# A nanobody on the surface of a universal stress protein

The starting design is a nanobody that brings all three CDR loops, plus some framework, against a largely helical face of a universal stress protein from Halobacteriaceae.

Target sequence: MYDTVLVPTDGGDAAADGVEHAFDLAAAHDASVHVLSVAAPGMETVAIGGGSVGSMAAANQAASERTADEVVAAAEERGIEATRSVESGLPHRVILSHVRRHDADVVVMGTHGRTGITRALTGSVTERVIRHADVPVIAVRAQD

Starting nanobody: EVQLVESGGGLVQAGGSLRLSCVASGIDDDLEYMAWYRQPPGNERDWVATIYYDRTLYADSVKGRFTVSRDNAKNTLYLQMNSLEPEDTATYYCWDFDYDIWGQGTLVTVSS

Computed backbone of the complex, before any changes:
Amino acid sequence: MYDTVLVPTDGGDAAADGVEHAFDLAAAHDASVHVLSVAAPGMETVAIGGGSVGSMAAANQAASERTADEVVAAAEERGIEATRSVESGLPHRVILSHVRRHDADVVVMGTHGRTGITRALTGSVTERVIRHADVPVIAVRAQD
Amino acid sequence: EVQLVESGGGLVQAGGSLRLSCVASGIDDDLEYMAWYRQPPGNERDWVATIYYDRTLYADSVKGRFTVSRDNAKNTLYLQMNSLEPEDTATYYCWDFDYDIWGQGTLVTVSS
């Protein structure tokens, strides 16, 4: 039984597949969705910033908020109760902290394969979440 | 206390190779987002390479010659430097994203 579904997103196509699955799951279980927009500065952005990643996280804030708002709007169109958070940091740690913070019962993640070099939610992030989460994790593999 | 310590620098002839190490201590999880920077004598610190989980990205000046890798069992980040040029002479620093900390650096000198 799921009451709260955590869905991390980075705005990419693979994350969108995860969001779709999370909405289906939430509808089936009459659950709410918590959208977590995870931001990490692009690897080239870190280079330009001279090593201080904290100062560059603010540059991604607006994009991350737009991503989160779009997912919440999509949930509302389907009659699914949704809330959202935006946080930058090391993605698997951010995701795991939000599982605890929101008492999530399940994590639904779309994962990027070989594409999306600047995307936060890689298969390795998913692997780390699976390894450390105390709740079920549903990994939705991106279509080739 | 989280610390990063670089090693493996030294004097090498142009065309040679070196492998730098950055050992992390005082951590309880894998470091997944790290980078190498370098500061040539009398110049600004430049980005060299980044590792993010399984992905890597390189500055154009080192692409094809340098390889970054990580051994999580040893909490160690590596920089393999091949086909070294005098322009690669610099103090090399490792950096961690999550803790926002730097090592003290290791000097690489490439002679012509």

Numbering runs sequentially along each chain, not by an antibody scheme. The binder's CDR2 lies between the target's M43 and S124, CDR3 covers the target's V53 and L90, and acidic binder residues face the target's R93 and R128.

All structures and effects here are computed, and none has been confirmed by experiment. Each mutant is compared with the template, the best design so far. Replacements are always in the nanobody, and the residues they contact belong to the target.

## The CDR loops and the H92–R93 patch

What does Y53D/F97G do? Y53 lies against L90, P91, S124 and V125 and hydrogen-bonds to H92, while F97 covers P41, V53 and G89.

Prediction: The pair is expected to reduce affinity sharply, and no reliable complex emerges. Removing both rings probably strips away too much nonpolar contact.

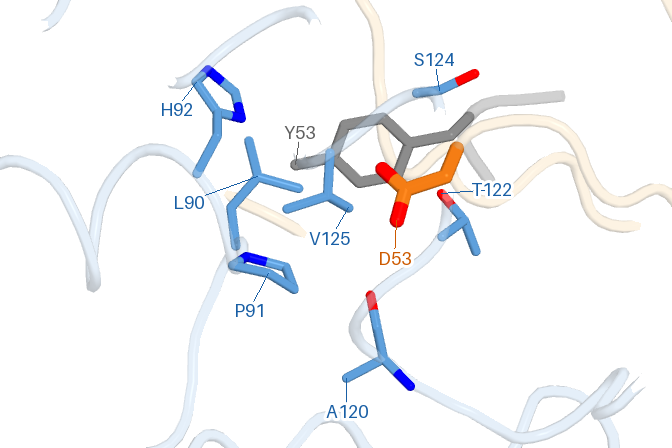
Y53D, laid onto the template's pose near the target's L90, H92 and S124, with the old side chain gray, the new one orange and target residues blue. These views use one predicted model apiece and draw its polar contacts as dashes; only those that persist from model to model count as bonds in the text.

How about Y52P/D98H? Y52 touches M43 and T122 and hydrogen-bonds to the A120 backbone, and D98 forms a salt bridge with R93.

Prediction: A large drop in affinity is expected, with the binding mode left uncertain. Proline may distort CDR2, and histidine cannot supply aspartate's negative charge.

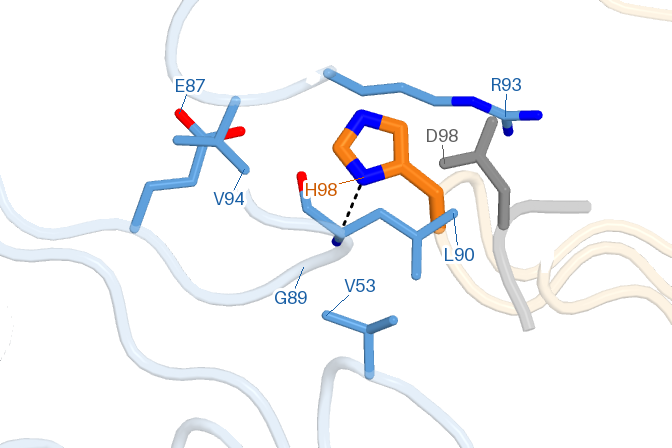
D98H beside the target's G89, L90 and R93.

What follows from D29Q/I51L? D29 hydrogen-bonds to H92 and pairs with the charge of R93, whereas I51 only grazes M43.

Prediction: This mutant is expected to enhance affinity and becomes the template. Q29 hydrogen-bonds to R93, L51 stays peripheral, and the binder's D30 loses its salt bridge to R128. A neutral partner for R93 seems sufficient at position 29, but the contacts do not explain the gain.

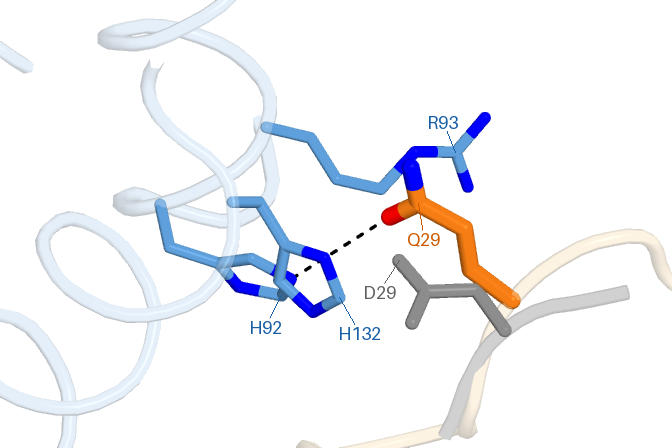
D29Q with the target's H92, R93 and H132.

Where does D54N/F97W lead? D54 hydrogen-bonds to S124, and F97 rests against P41, V53 and G89.

Prediction: Affinity is expected to fall steeply, and the nanobody shifts. N54 meets I117 instead of S124, while W97 contacts P41, V46 and L90. Either the lost anchor or the larger ring could be responsible.

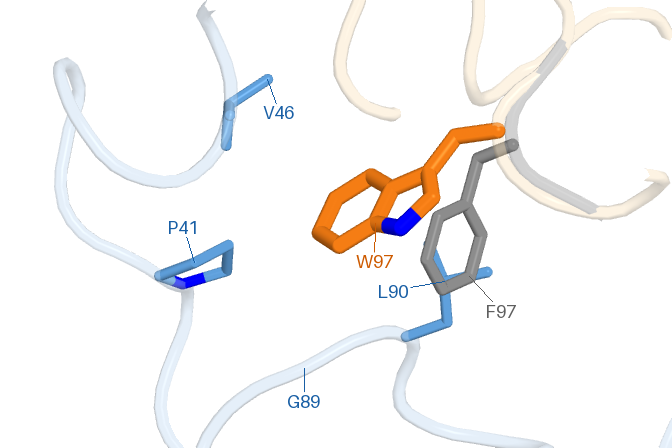
F97W near the target's P41, V46 and L90, with the old binder laid onto the new pose.

## CDR1 and CDR2 between M43 and R128

What happens with Y52G/Y53V? Y52 contacts M43 and the A120 backbone, and Y53 spans the surface from L90 to R128, bonding to H92.

Prediction: These replacements are expected to reduce affinity greatly, leaving no dependable pose. Glycine and valine are probably too small to fill the tyrosines' space.

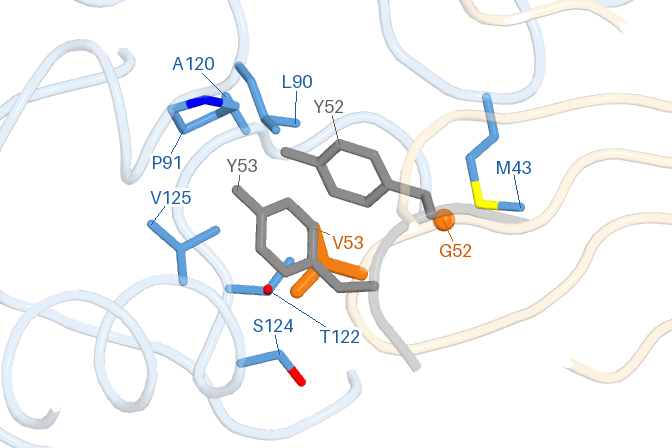
Y52G/Y53V laid onto the template's pose, near the target's M43, P91 and S124.

And E32A/Y33I? E32 touches L90 and forms a salt bridge with R128. Y33 contacts V46 and L90 and hydrogen-bonds to the backbone from P41 to M43.

Prediction: The expected effect is reduced affinity. I33 keeps the nonpolar contacts without the hydrogen bonds, and A32 hardly reaches the target. The missing polar interactions are a plausible cause.

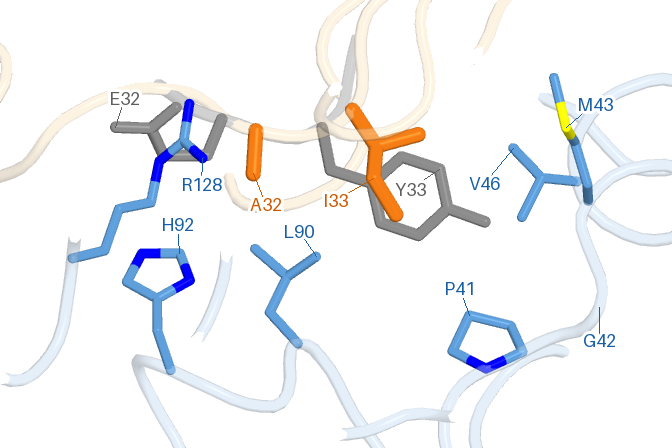
E32A/Y33I with the target's P41, V46, L90 and R128.

How does L51V/Y52K fare? L51 brushes M43, while Y52 leans on it and bonds to the A120 backbone.

Prediction: Much weaker binding is expected, and the complex is poorly defined. Lysine puts a flexible, charged chain where a broad ring sat, though valine could also disturb the loop.

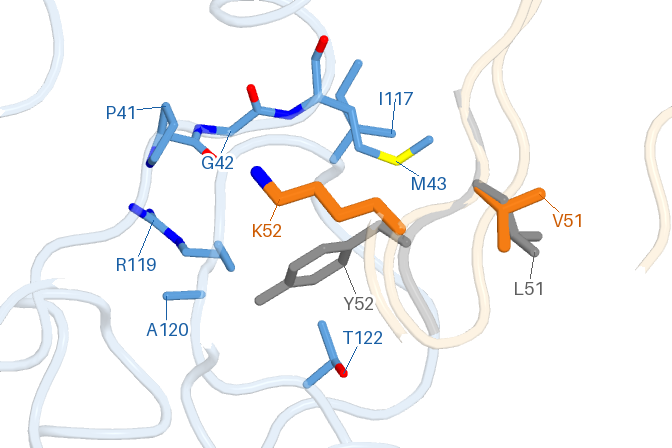
L51V/Y52K laid onto the template's pose, near the target's M43 and A120.

What about Y52R/D100E? Y52 sits between M43 and A120, and D100 in CDR3 touches the target's V53.

Prediction: This pair is expected to cut affinity heavily, with no credible placement for the nanobody. Arginine may be a poor match for the nonpolar M43, but its effect cannot be separated from that of the longer acid.

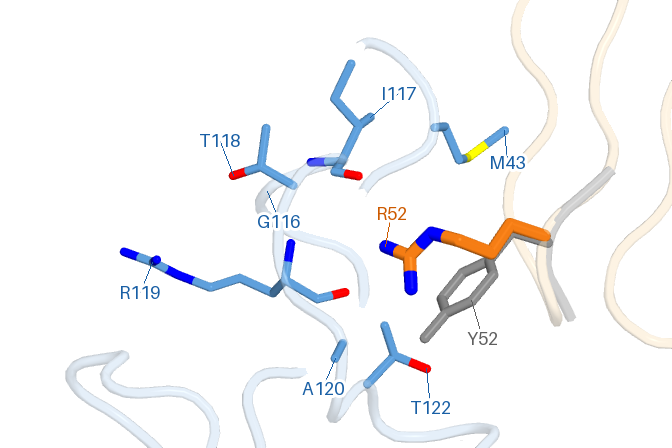
Y52R laid onto the template's pose, near the target's M43, R119 and A120.

What comes of Y33Q/Y53F? Both tyrosines combine nonpolar contact with hydrogen bonds, Y33 to the backbone around G42 and Y53 to H92.

Prediction: A major loss of affinity is expected, and the pose is unresolved. Phenylalanine keeps the ring, which hints that the Y53 hydroxyl matters, although losing the Y33 ring could also account for the result.

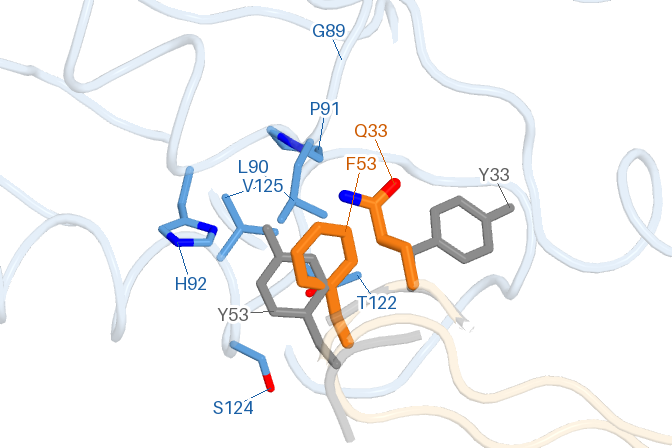
Y33Q/Y53F laid onto the template's pose, near the target's L90, H92 and S124.

## CDR2 and CDR3 around P41, V46 and L90

What does L51I/F97W bring? L51, at the fringe of M43, reverts to the starting residue, and F97 lies over P41, V53 and G89.

Prediction: The mutant is expected to enhance affinity and takes over as the template. I51 makes no consistent contact, while W97 spans P41, G89 and L90. The broader ring plausibly suits this patch, which casts suspicion on D54N in the earlier tryptophan mutant.

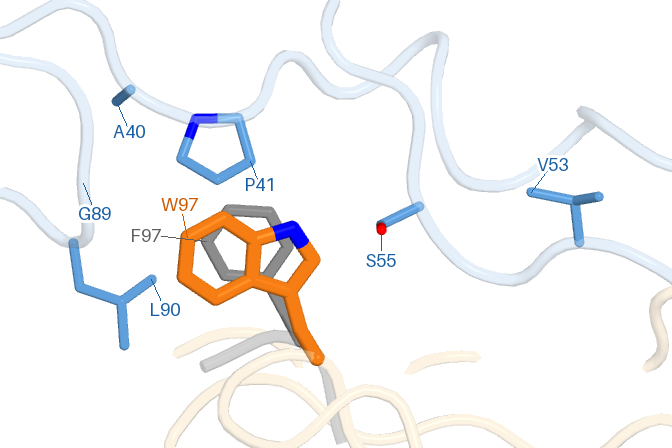
F97W with the target's P41, V53, G89 and L90.

How does Y53T/R55L compare? Y53 bonds to H92 amid P91, L121 and V125, while R55 only skims I117 and A120.

Prediction: Affinity is expected to drop substantially, and no trustworthy pose remains. Since R55 makes so little contact, the loss of tyrosine's reach is the likelier cause.

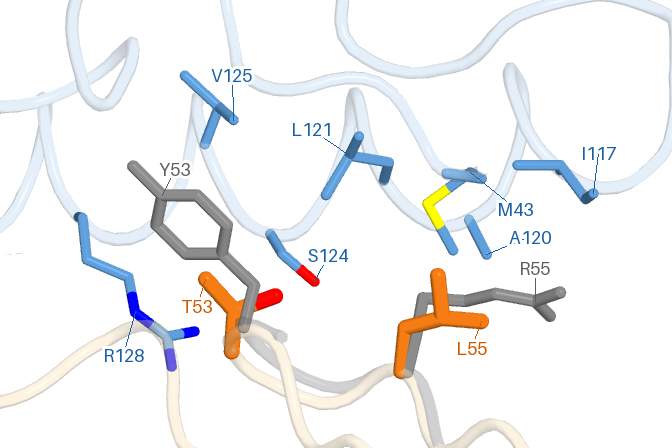
Y53T/R55L laid onto the template's pose, near the target's I117, L121 and V125.

What is the effect of R55I/D98E? R55 is loosely near I117 and A120, and D98 pairs with R93.

Prediction: Enhanced affinity is expected, so both replacements enter the template. I55 settles against M43, and E98 keeps the salt bridge while also touching L90. Added nonpolar contact at either site may explain the gain.

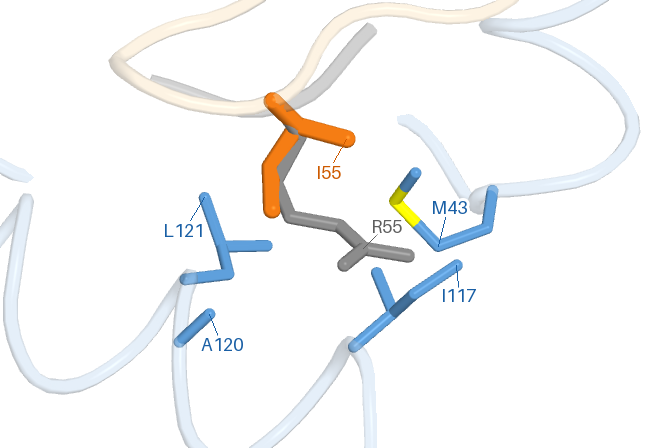
R55I with the target's M43, I117, A120 and L121.

What changes with T50I/L57I? T50 hydrogen-bonds to the V46 backbone, and L57 touches V46 and A47.

Prediction: Affinity is expected to stay about the same, and the template is retained. I50 trades the hydrogen bond for nonpolar contact with V46, while I57 merely grazes M43. The binder's Y37 gains a bond to the V46 backbone, so gains and losses may cancel.

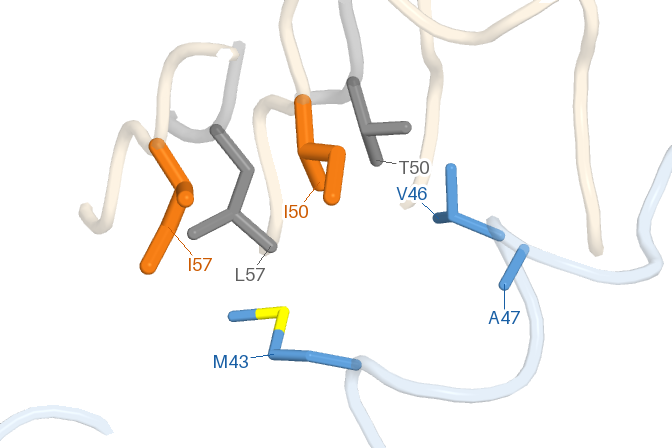
T50I/L57I with the target's M43, V46 and A47.

And Y33L/E98V? Y33 now rests on P41 and V46, while E98 touches L90 and forms the salt bridge with R93.

Prediction: The combination is expected to reduce affinity. L33 keeps the same partners and V98 still meets L90, but the salt bridge disappears, as does the bond from the binder's D30 backbone to R93. Leaving R93 less well partnered is a likely cost.

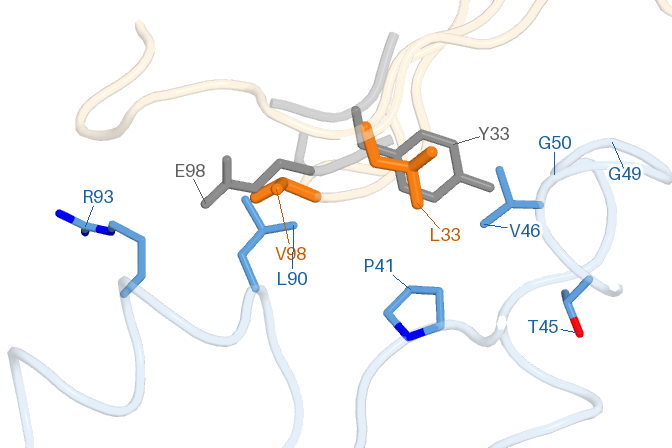
Y33L/E98V with the target's P41, V46, L90 and R93.

What results from Y52H/Y53I? Y52 now contacts P41, M43, V46 and L121, and Y53 stretches from H92 to R128.

Prediction: A severe reduction in affinity is expected, without a convincing complex. Histidine is smaller and more polar than tyrosine, and isoleucine offers H92 no side-chain hydrogen bond, so both may fit poorly.

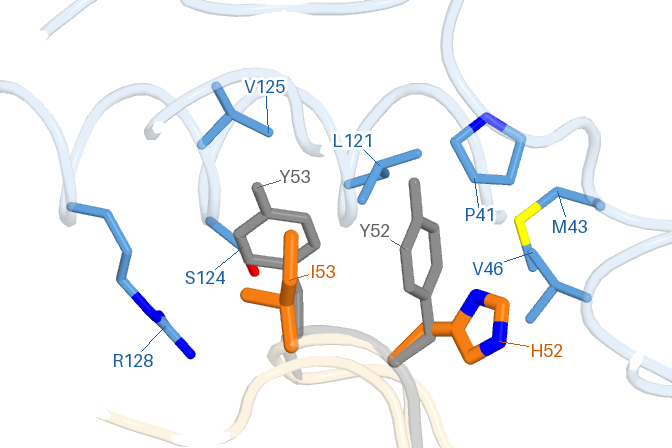
Y52H/Y53I laid onto the template's pose, near the target's M43, L121 and V125.

## The whole interface

The best design carries D29Q/R55I/F97W/D98E. It is expected to bind much more strongly than the starting nanobody, and its interface is modelled with confidence.

Final nanobody: EVQLVESGGGLVQAGGSLRLSCVASGIDQDLEYMAWYRQPPGNERDWVATIYYDITLYADSVKGRFTVSRDNAKNTLYLQMNSLEPEDTATYYCWDWEYDIWGQGTLVTVSS

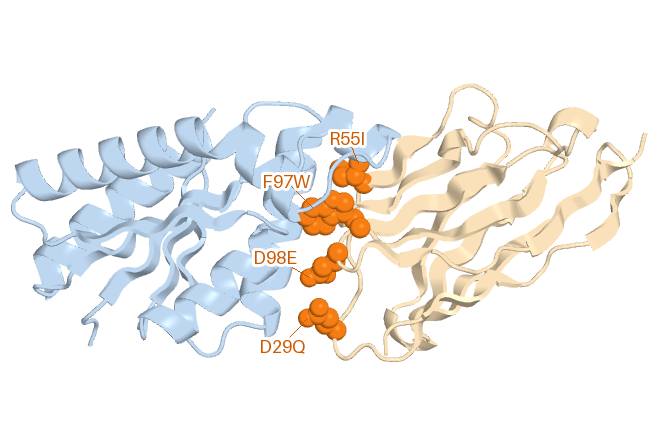
The final complex, with the target pale blue, the binder pale orange and side chains that differ from the start as orange spheres.

The predictions favor an aromatic core on the binder: Y52 against the target's M43, V46 and L121, Y53 bonding to the target's H92, and W97 across the target's P41, V53 and L90. Every mutant that replaces Y52 or Y53 loses a reliable pose, though each carries a second replacement. Binder position 33 also seems best left as tyrosine, and isoleucine at 55 adds nonpolar contact with the target's M43.

Around that core, the predictions favor acids at binder positions 32 and 54 facing the target's R128, with D54 also bonding to the target's S124. The target's R93 is well served by the binder's E98 and neutral Q29. Binder positions 50 and 57 appear more forgiving. The changes to avoid are shrinking the central rings, putting charges in their place, and removing the acids at 32, 54 and 98.